# A nanobody against hydroxymyristoyl-ACP dehydratase

Target, hydroxymyristoyl-ACP dehydratase from Gammaproteobacteria: MQTLIQSTIRHIGAGHPSLPGHFPGHPVVPGVVILDQVAAVAHAHGLGPVEALPQVKFLAPLGPETAFRVEIDPPGHGGRQAFRVLAADGEAPVTFCAGQLITTHDTADA

Starting nanobody, numbered sequentially: DVQLQESGGGLVQAGGSLRLSCAASGSISRFFILGWWRQAPGKEREFVARILGTGSIYLADSVKGRFTISIDSAENTLALQMNRLKPEDTAVYYCFAGFTERYWGQGTQVTVSS

Here is the predicted structure of the unmutated complex.
């Protein structure tokens, strides 16, 4: 029985190489860097390699040094797993990114 | 839409090397996932290697230390360097590009003889 995957607290450092050029005076973590975090969490928790992200929405900008967690649900219909990237502190919840992923272990039956 | 075309397959003796290339009809930088899967006769398609838009690389255990995946931005191609080939590496190798959808190439045959 697979349960909810919840990452440890993560952040993107202010010196991260993706930040120059994104955006002068208002640094924002690029979306592909956020998705790399999701893929890394999936791998760290024993999921197969991510093959697709059928749904991805970037809902709020993620700044450098902002603490977040990645959550990945158990597989649902078609083997898709919902995921979200959430503010990690105890303030009102902010969702930075949400969507669905498919890993190599998922079947093609939908 | 997206067209993927593999090249570089062929017949090679065990212990040899091959380099596969995959050309895309548009910029490969627009895909979050680029990779290679393979299928031997009578078997299911299996993962070989992939590289993410950030440069993160994942390899199947069976090919670690022998295969290298890379992107050539100047040539707009995805490459798979295959060293120390074994007969069990014999398969059709498929280029793969993914983000919201998955796209497959037509495949290139790799045959490793003893």

All structures and outcomes described here were computed, and none was measured experimentally.

## CDR1, CDR3 and the target loop

Trial 1 introduced I33V+T100Q. The binder's Ile33, in CDR1, lay against target loop residues Val50, Glu51 and Ala52, while its Thr100, in CDR3, met target Pro54. The modelled interaction got stronger, and this became the running best. The binder's shorter Val33 reached only target Glu51, and its Gln100 kept the proline contact. These contacts did not explain the gain, and neither mutation could be credited alone.

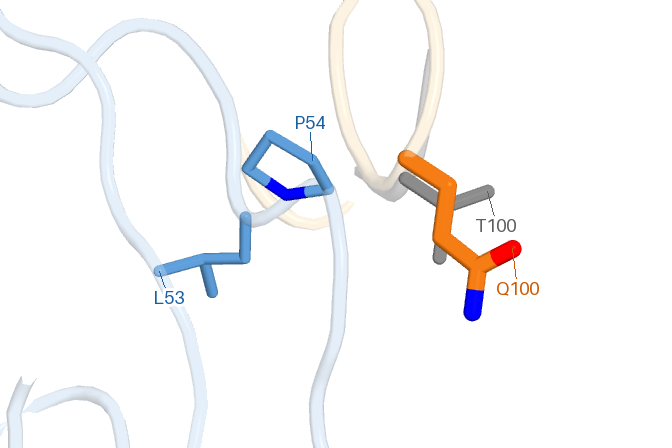
T100Q beside target Leu53 and Pro54, with the old side chain in gray, the new one in orange and target residues in blue. Only one of the repeated predictions is pictured each time, with dashes for its possible hydrogen bonds; a bond that most other predictions lack is treated as absent in the text.

Trial 2 combined L52I+R102Y. The binder's Leu52, in CDR2, grazed target Asp36 and Ala39. Its Arg102, in CDR3, rested against target Glu51, Ala52 and Ile102, forming a salt bridge with the glutamate. Predicted affinity was far lower, and the pair was discarded. The variant could not be placed reliably on the target. Tyrosine cannot replace arginine's positive charge, a plausible cause, although L52I may have contributed.

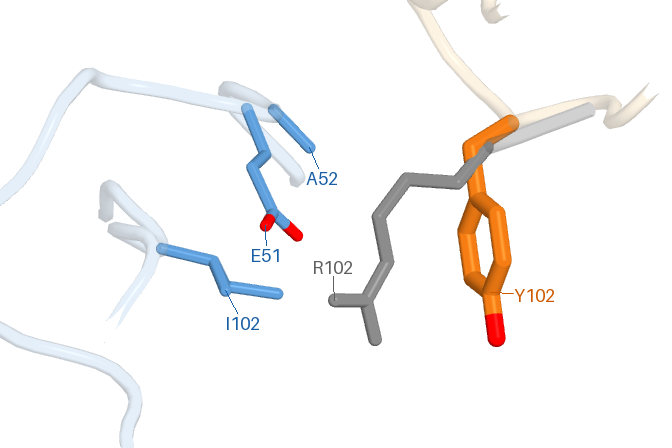
R102Y overlaid on the earlier design's pose, near target Glu51, Ala52 and Ile102.

Trial 3, F99M+R102N, changed the same salt-bridging arginine along with the binder's Phe99. This CDR3 residue leaned on target Leu35 and Leu53, and its backbone hydrogen-bonded to that of Leu53. The variant came out far behind the running best in the prediction. Its position on the target was uncertain. An aromatic ring and a charge had gone together, and either loss might have been responsible.

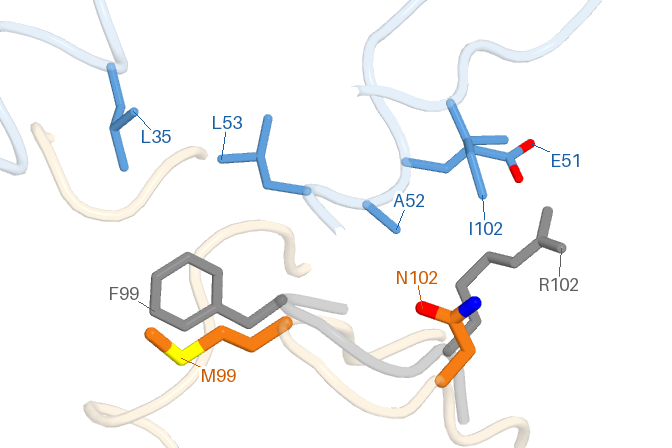
F99M+R102N superimposed on the earlier design's pose, with target Leu35, Glu51, Ala52, Leu53 and Ile102.

## Across the target helix and loop

Trial 4 made R50G+Y58T in CDR2. The binder's Arg50 touched target Pro49 and hydrogen-bonded to the backbone of target Val50, while its Tyr58 lay against His43 in the target helix. The modelled interaction weakened, so neither mutation was kept. Neither replacement held a steady contact, suggesting that these smaller residues left target surface uncovered.

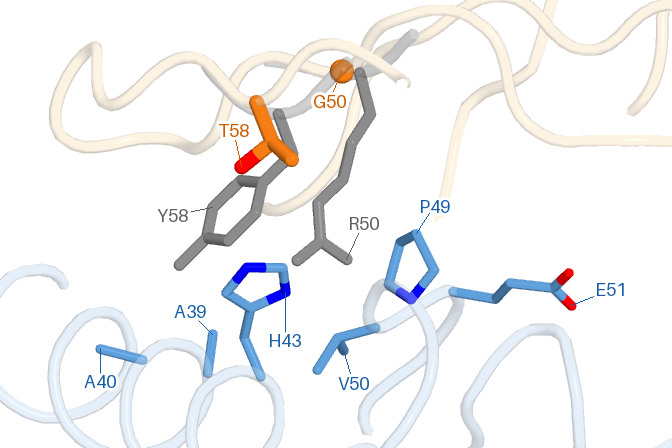
R50G+Y58T with nearby target residues, including His43, Pro49 and Val50.

Trial 5 applied F99M alone, replacing the binder's ring against target Leu35 and Leu53. Predicted affinity fell far below that of the running best. No dependable binding arrangement emerged, so this mutation alone could have accounted for trial 3. Methionine is hydrophobic, but its flexible chain probably substituted poorly for a broad, rigid ring against the leucines.

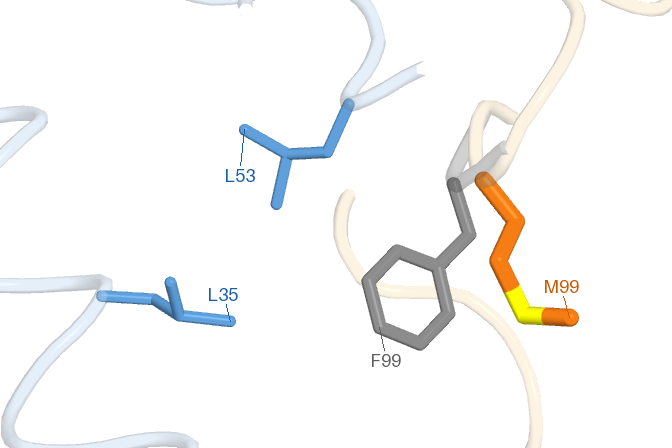
F99M beside target Leu35 and Leu53.

Trial 6 brought V33I+S56T. The binder's Val33 touched target Glu51, and its Ser56, in CDR2, hydrogen-bonded to target Asp36. The pair came out ahead in the prediction and became the running best. The restored isoleucine lightly brushed target Val50, Glu51 and Ala52, and the threonine preserved the hydrogen bond. Threonine's extra methyl group may have steadied its hydroxyl, but the two mutations were not separated.

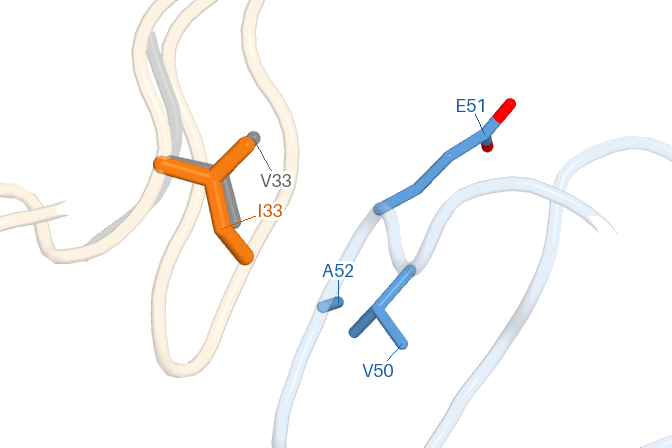
V33I next to target Val50, Glu51 and Ala52.

In trial 7, R50I replaced the binder's arginine that contacted target Pro49 and bonded to the backbone of target Val50. Predicted affinity was higher, and the mutation was carried forward. The isoleucine only skimmed those residues, and a hydrogen bond from the binder's Gln100 to the backbone of target Gln55 also disappeared. The contacts therefore offered no clear explanation, though a large charged side chain may have been costly to bury here. The arginine was evidently dispensable, which suggested that glycine or the loss of tyrosine had hurt trial 4.

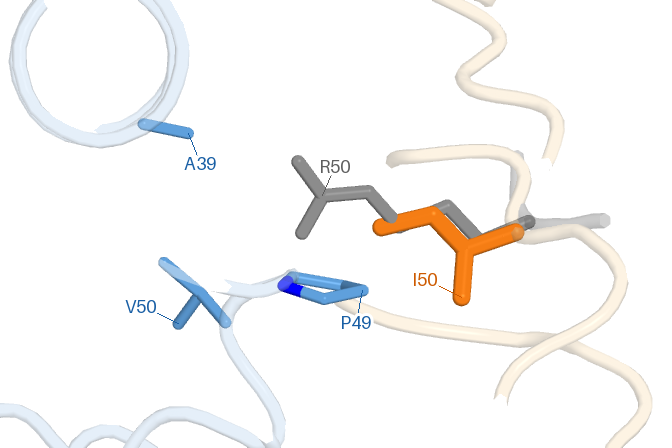
R50I with target Ala39, Pro49 and Val50.

Trial 8, F99I, put a branched side chain in place of the binder's ring on target Leu35 and Leu53. The modelled interaction got weaker, and the running best stood. Isoleucine retained the backbone hydrogen bond but lost the close fit against both leucines, probably the main cost. Elsewhere, the binder's Phe32 gained contact with target Val32, while its Arg102 lost contact with target Ile102.

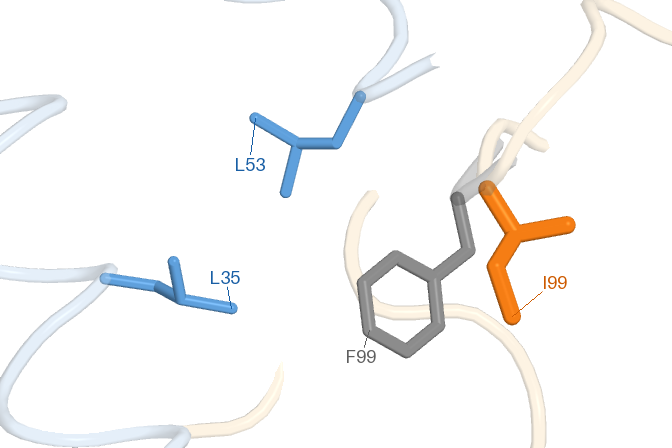
F99I alongside target Leu35 and Leu53.

## CDR2 and the neighbouring CDR3 contacts

Trial 9 introduced L52Y+G98N at two lightly engaged positions: the binder's Leu52 grazed target Asp36 and Ala39, and its Gly98, in CDR3, grazed target Glu51. The variant fell behind in the prediction and was dropped. The tyrosine lay against target Ala39 and Val50, bonding to the latter's backbone, and the asparagine met target Ala52. The binder's Phe32 and Ile33 gained contacts too. However, its Phe99 lost the backbone bond to target Leu53, its Phe96 left target Glu51, and its Arg102 left target Ala52. The added bulk probably displaced CDR3, costing more than the new contacts returned.

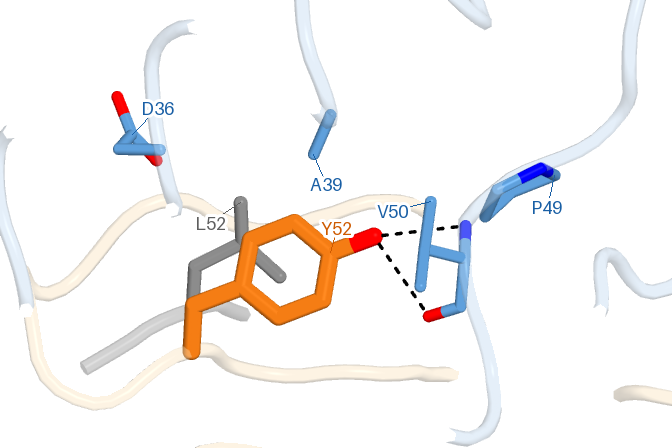
L52Y among target Asp36, Ala39, Pro49 and Val50.

Trial 10, G53A, added a methyl group to the binder's Gly53, a CDR2 residue with no consistent target contact. A stronger modelled interaction made this the running best. The alanine settled against Val32 in the target helix. It likely filled a small hydrophobic gap, and may also have made the loop less flexible.

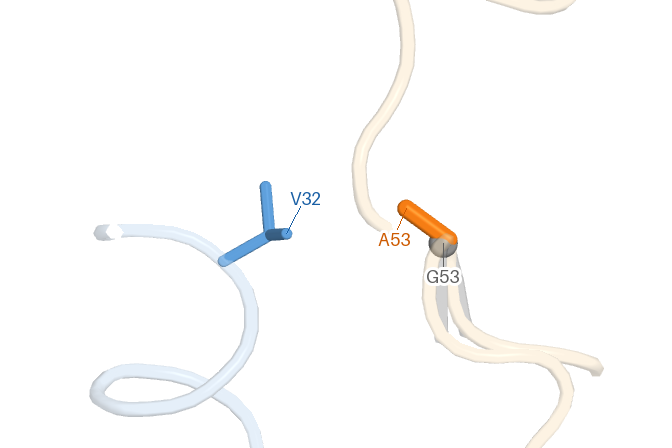
G53A beside target Val32.

Trial 11 paired A53G+T54M. The binder's Ala53 touched target Val32, while its Thr54 sat against target Val32, Val33 and Asp36 and hydrogen-bonded to the aspartate. Predicted affinity was much lower, and both mutations were rejected. Glycine made only faint contact with target Val32. Methionine reached the same residues as threonine but, lacking a hydroxyl, lost the hydrogen bond. That loss probably compounded the reversal of the previous gain.

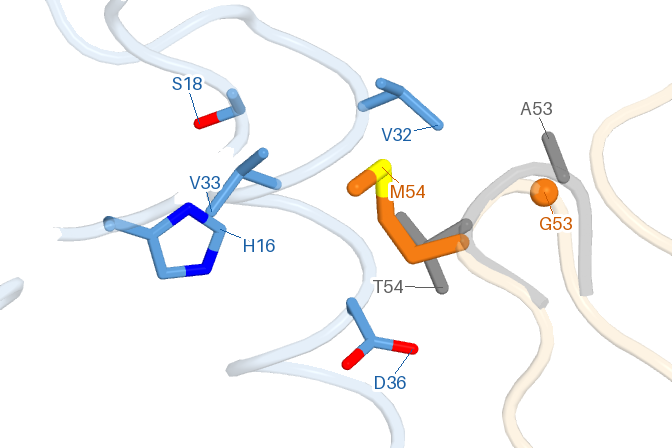
A53G+T54M with surrounding target residues, including Val32, Val33 and Asp36.

Trial 12 made F99V, again at the binder's contact with target Leu35 and Leu53. In the prediction it came out behind the running best. Like isoleucine, valine kept the backbone bond without fitting against the leucines, and closer contact between the binder's Ile50 and target Pro49 did not compensate. Both branched residues favor an extended backbone, which might explain why they kept that bond, but neither seemed able to match the ring's reach.

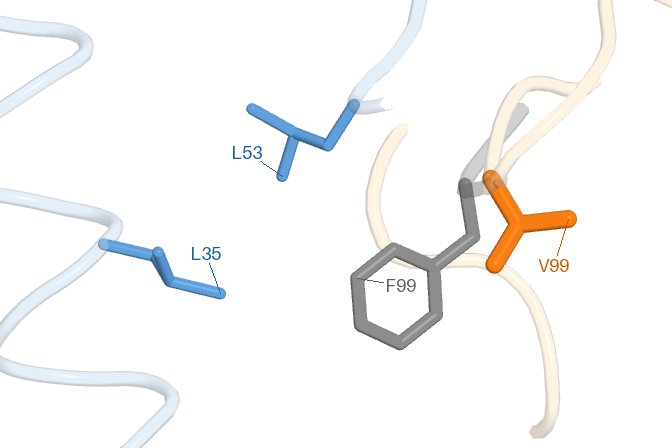
F99V near target Leu35 and Leu53.

Trial 13, L52R+T54E, placed charges opposite the target helix. The binder's Leu52 had brushed target Asp36 and Ala39, and its Thr54 had bonded to Asp36 while touching target Val32 and Val33. The modelled interaction became far weaker, leaving the running best unchanged. No trustworthy placement was found. Glutamate would be expected to repel target Asp36, though crowding by the arginine was also possible.

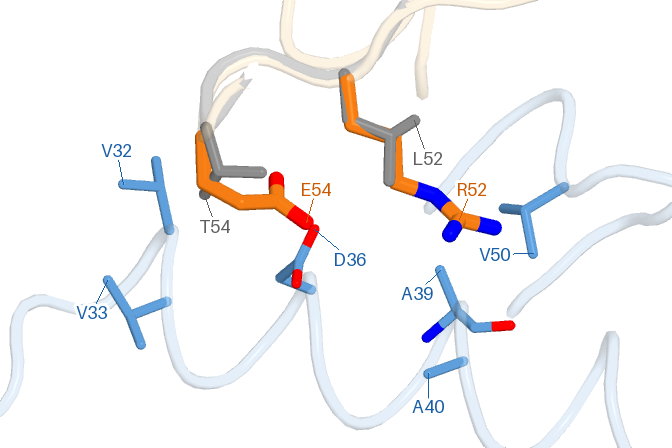
L52R+T54E overlaid on the earlier design's pose, with target residues including Val32, Val33, Asp36 and Ala39.

## CDR1 and CDR3 around the target leucines and glutamate

Trial 14 made F32M in CDR1, where the binder's Phe32 shared target Leu35 and Leu53 with its Phe99. Predicted affinity dropped, so phenylalanine stayed. Methionine touched both leucines and also target Val32, and the binder's Gln100 regained its bond to the backbone of target Gln55. These contacts did not explain the decline, but a flexible chain may have fitted less snugly than the ring.

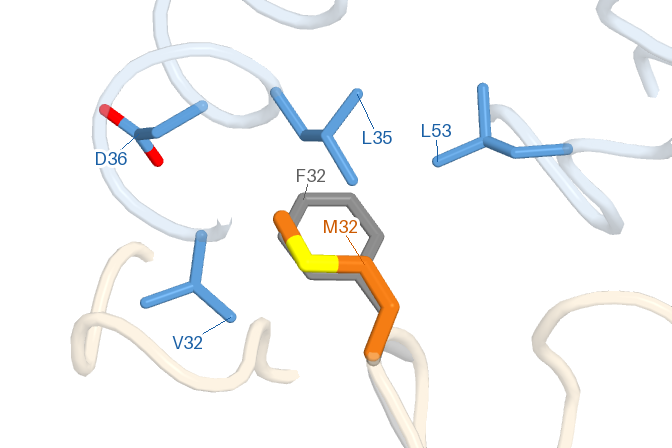
F32M with target Val32, Leu35, Asp36 and Leu53.

Trial 15 combined L52I+R102N, altering the binder's light contact with target Asp36 and Ala39 and its salt bridge to target Glu51. This variant ended far behind in the prediction and was set aside. Its binding arrangement was unresolved, as with every variant lacking the binder's Arg102. That pattern pointed to the salt bridge, but the arginine was never changed alone, and L52I remained an alternative explanation.

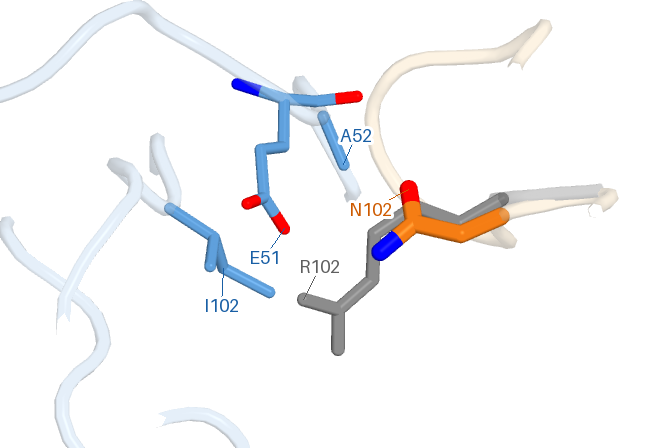
R102N superimposed on the earlier design's pose, beside target Glu51, Ala52 and Ile102.

Trial 16, F32L, exchanged the binder's CDR1 ring on target Leu35 and Leu53 for leucine. The modelled interaction was much weaker, and the mutation was not kept. The new side chain still touched both leucines, but the binder's Thr54 lost contact with target Val32, its Thr56 lost the bond to target Asp36, and its Phe99 no longer rested against target Leu53. The ring at position 32 probably helped seat the other loops.

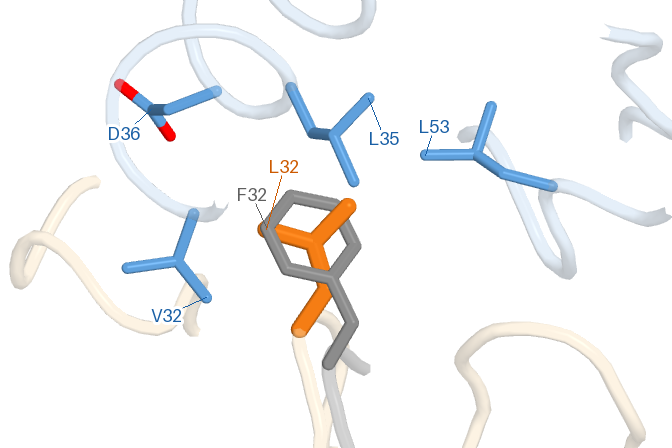
F32L among target Val32, Leu35, Asp36 and Leu53.

## The whole interface

The best design overall came from trial 10 and carried R50I+G53A+S56T+T100Q, with position 33 back at isoleucine. Its predicted affinity was far higher than that of the starting design, and its interface was modelled with confidence.

Final sequence: DVQLQESGGGLVQAGGSLRLSCAASGSISRFFILGWWRQAPGKEREFVAIILATGTIYLADSVKGRFTISIDSAENTLALQMNRLKPEDTAVYYCFAGFQERYWGQGTQVTVSS

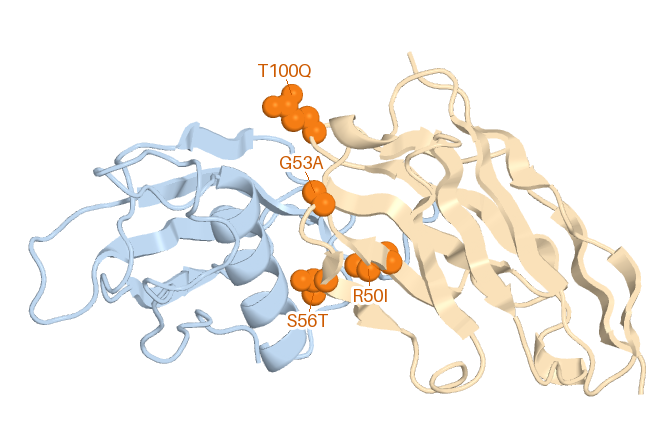
The final complex, with the target in pale blue, the binder in pale orange and side chains that differ from the start as orange spheres.

The predictions favored phenylalanine at binder positions 32 and 99, covering target Leu35 and Leu53, with the backbone of residue 99 bonded to Leu53. Every aliphatic replacement tried there lowered predicted affinity. Opposite the target helix, they favored a small alanine at binder position 53 against target Val32, and hydroxyl-bearing threonines at 54 and 56 for target Asp36. At binder position 50, isoleucine was preferred to arginine.

The favored design also surrounded target Glu51 with the binder's Trp37, Phe96 and positively charged Arg102, and kept its Tyr58 against target His43. Support for that arginine, that tyrosine and the threonines came only from paired mutations, while the binder's Trp37 and Phe96 were never varied.

The predictions argued against giving up the aromatic rings and, less directly, against removing the salt bridge, placing negative charge beside target Asp36, or enlarging binder positions 52 and 98 together. They favored modest changes that left the central contacts in place.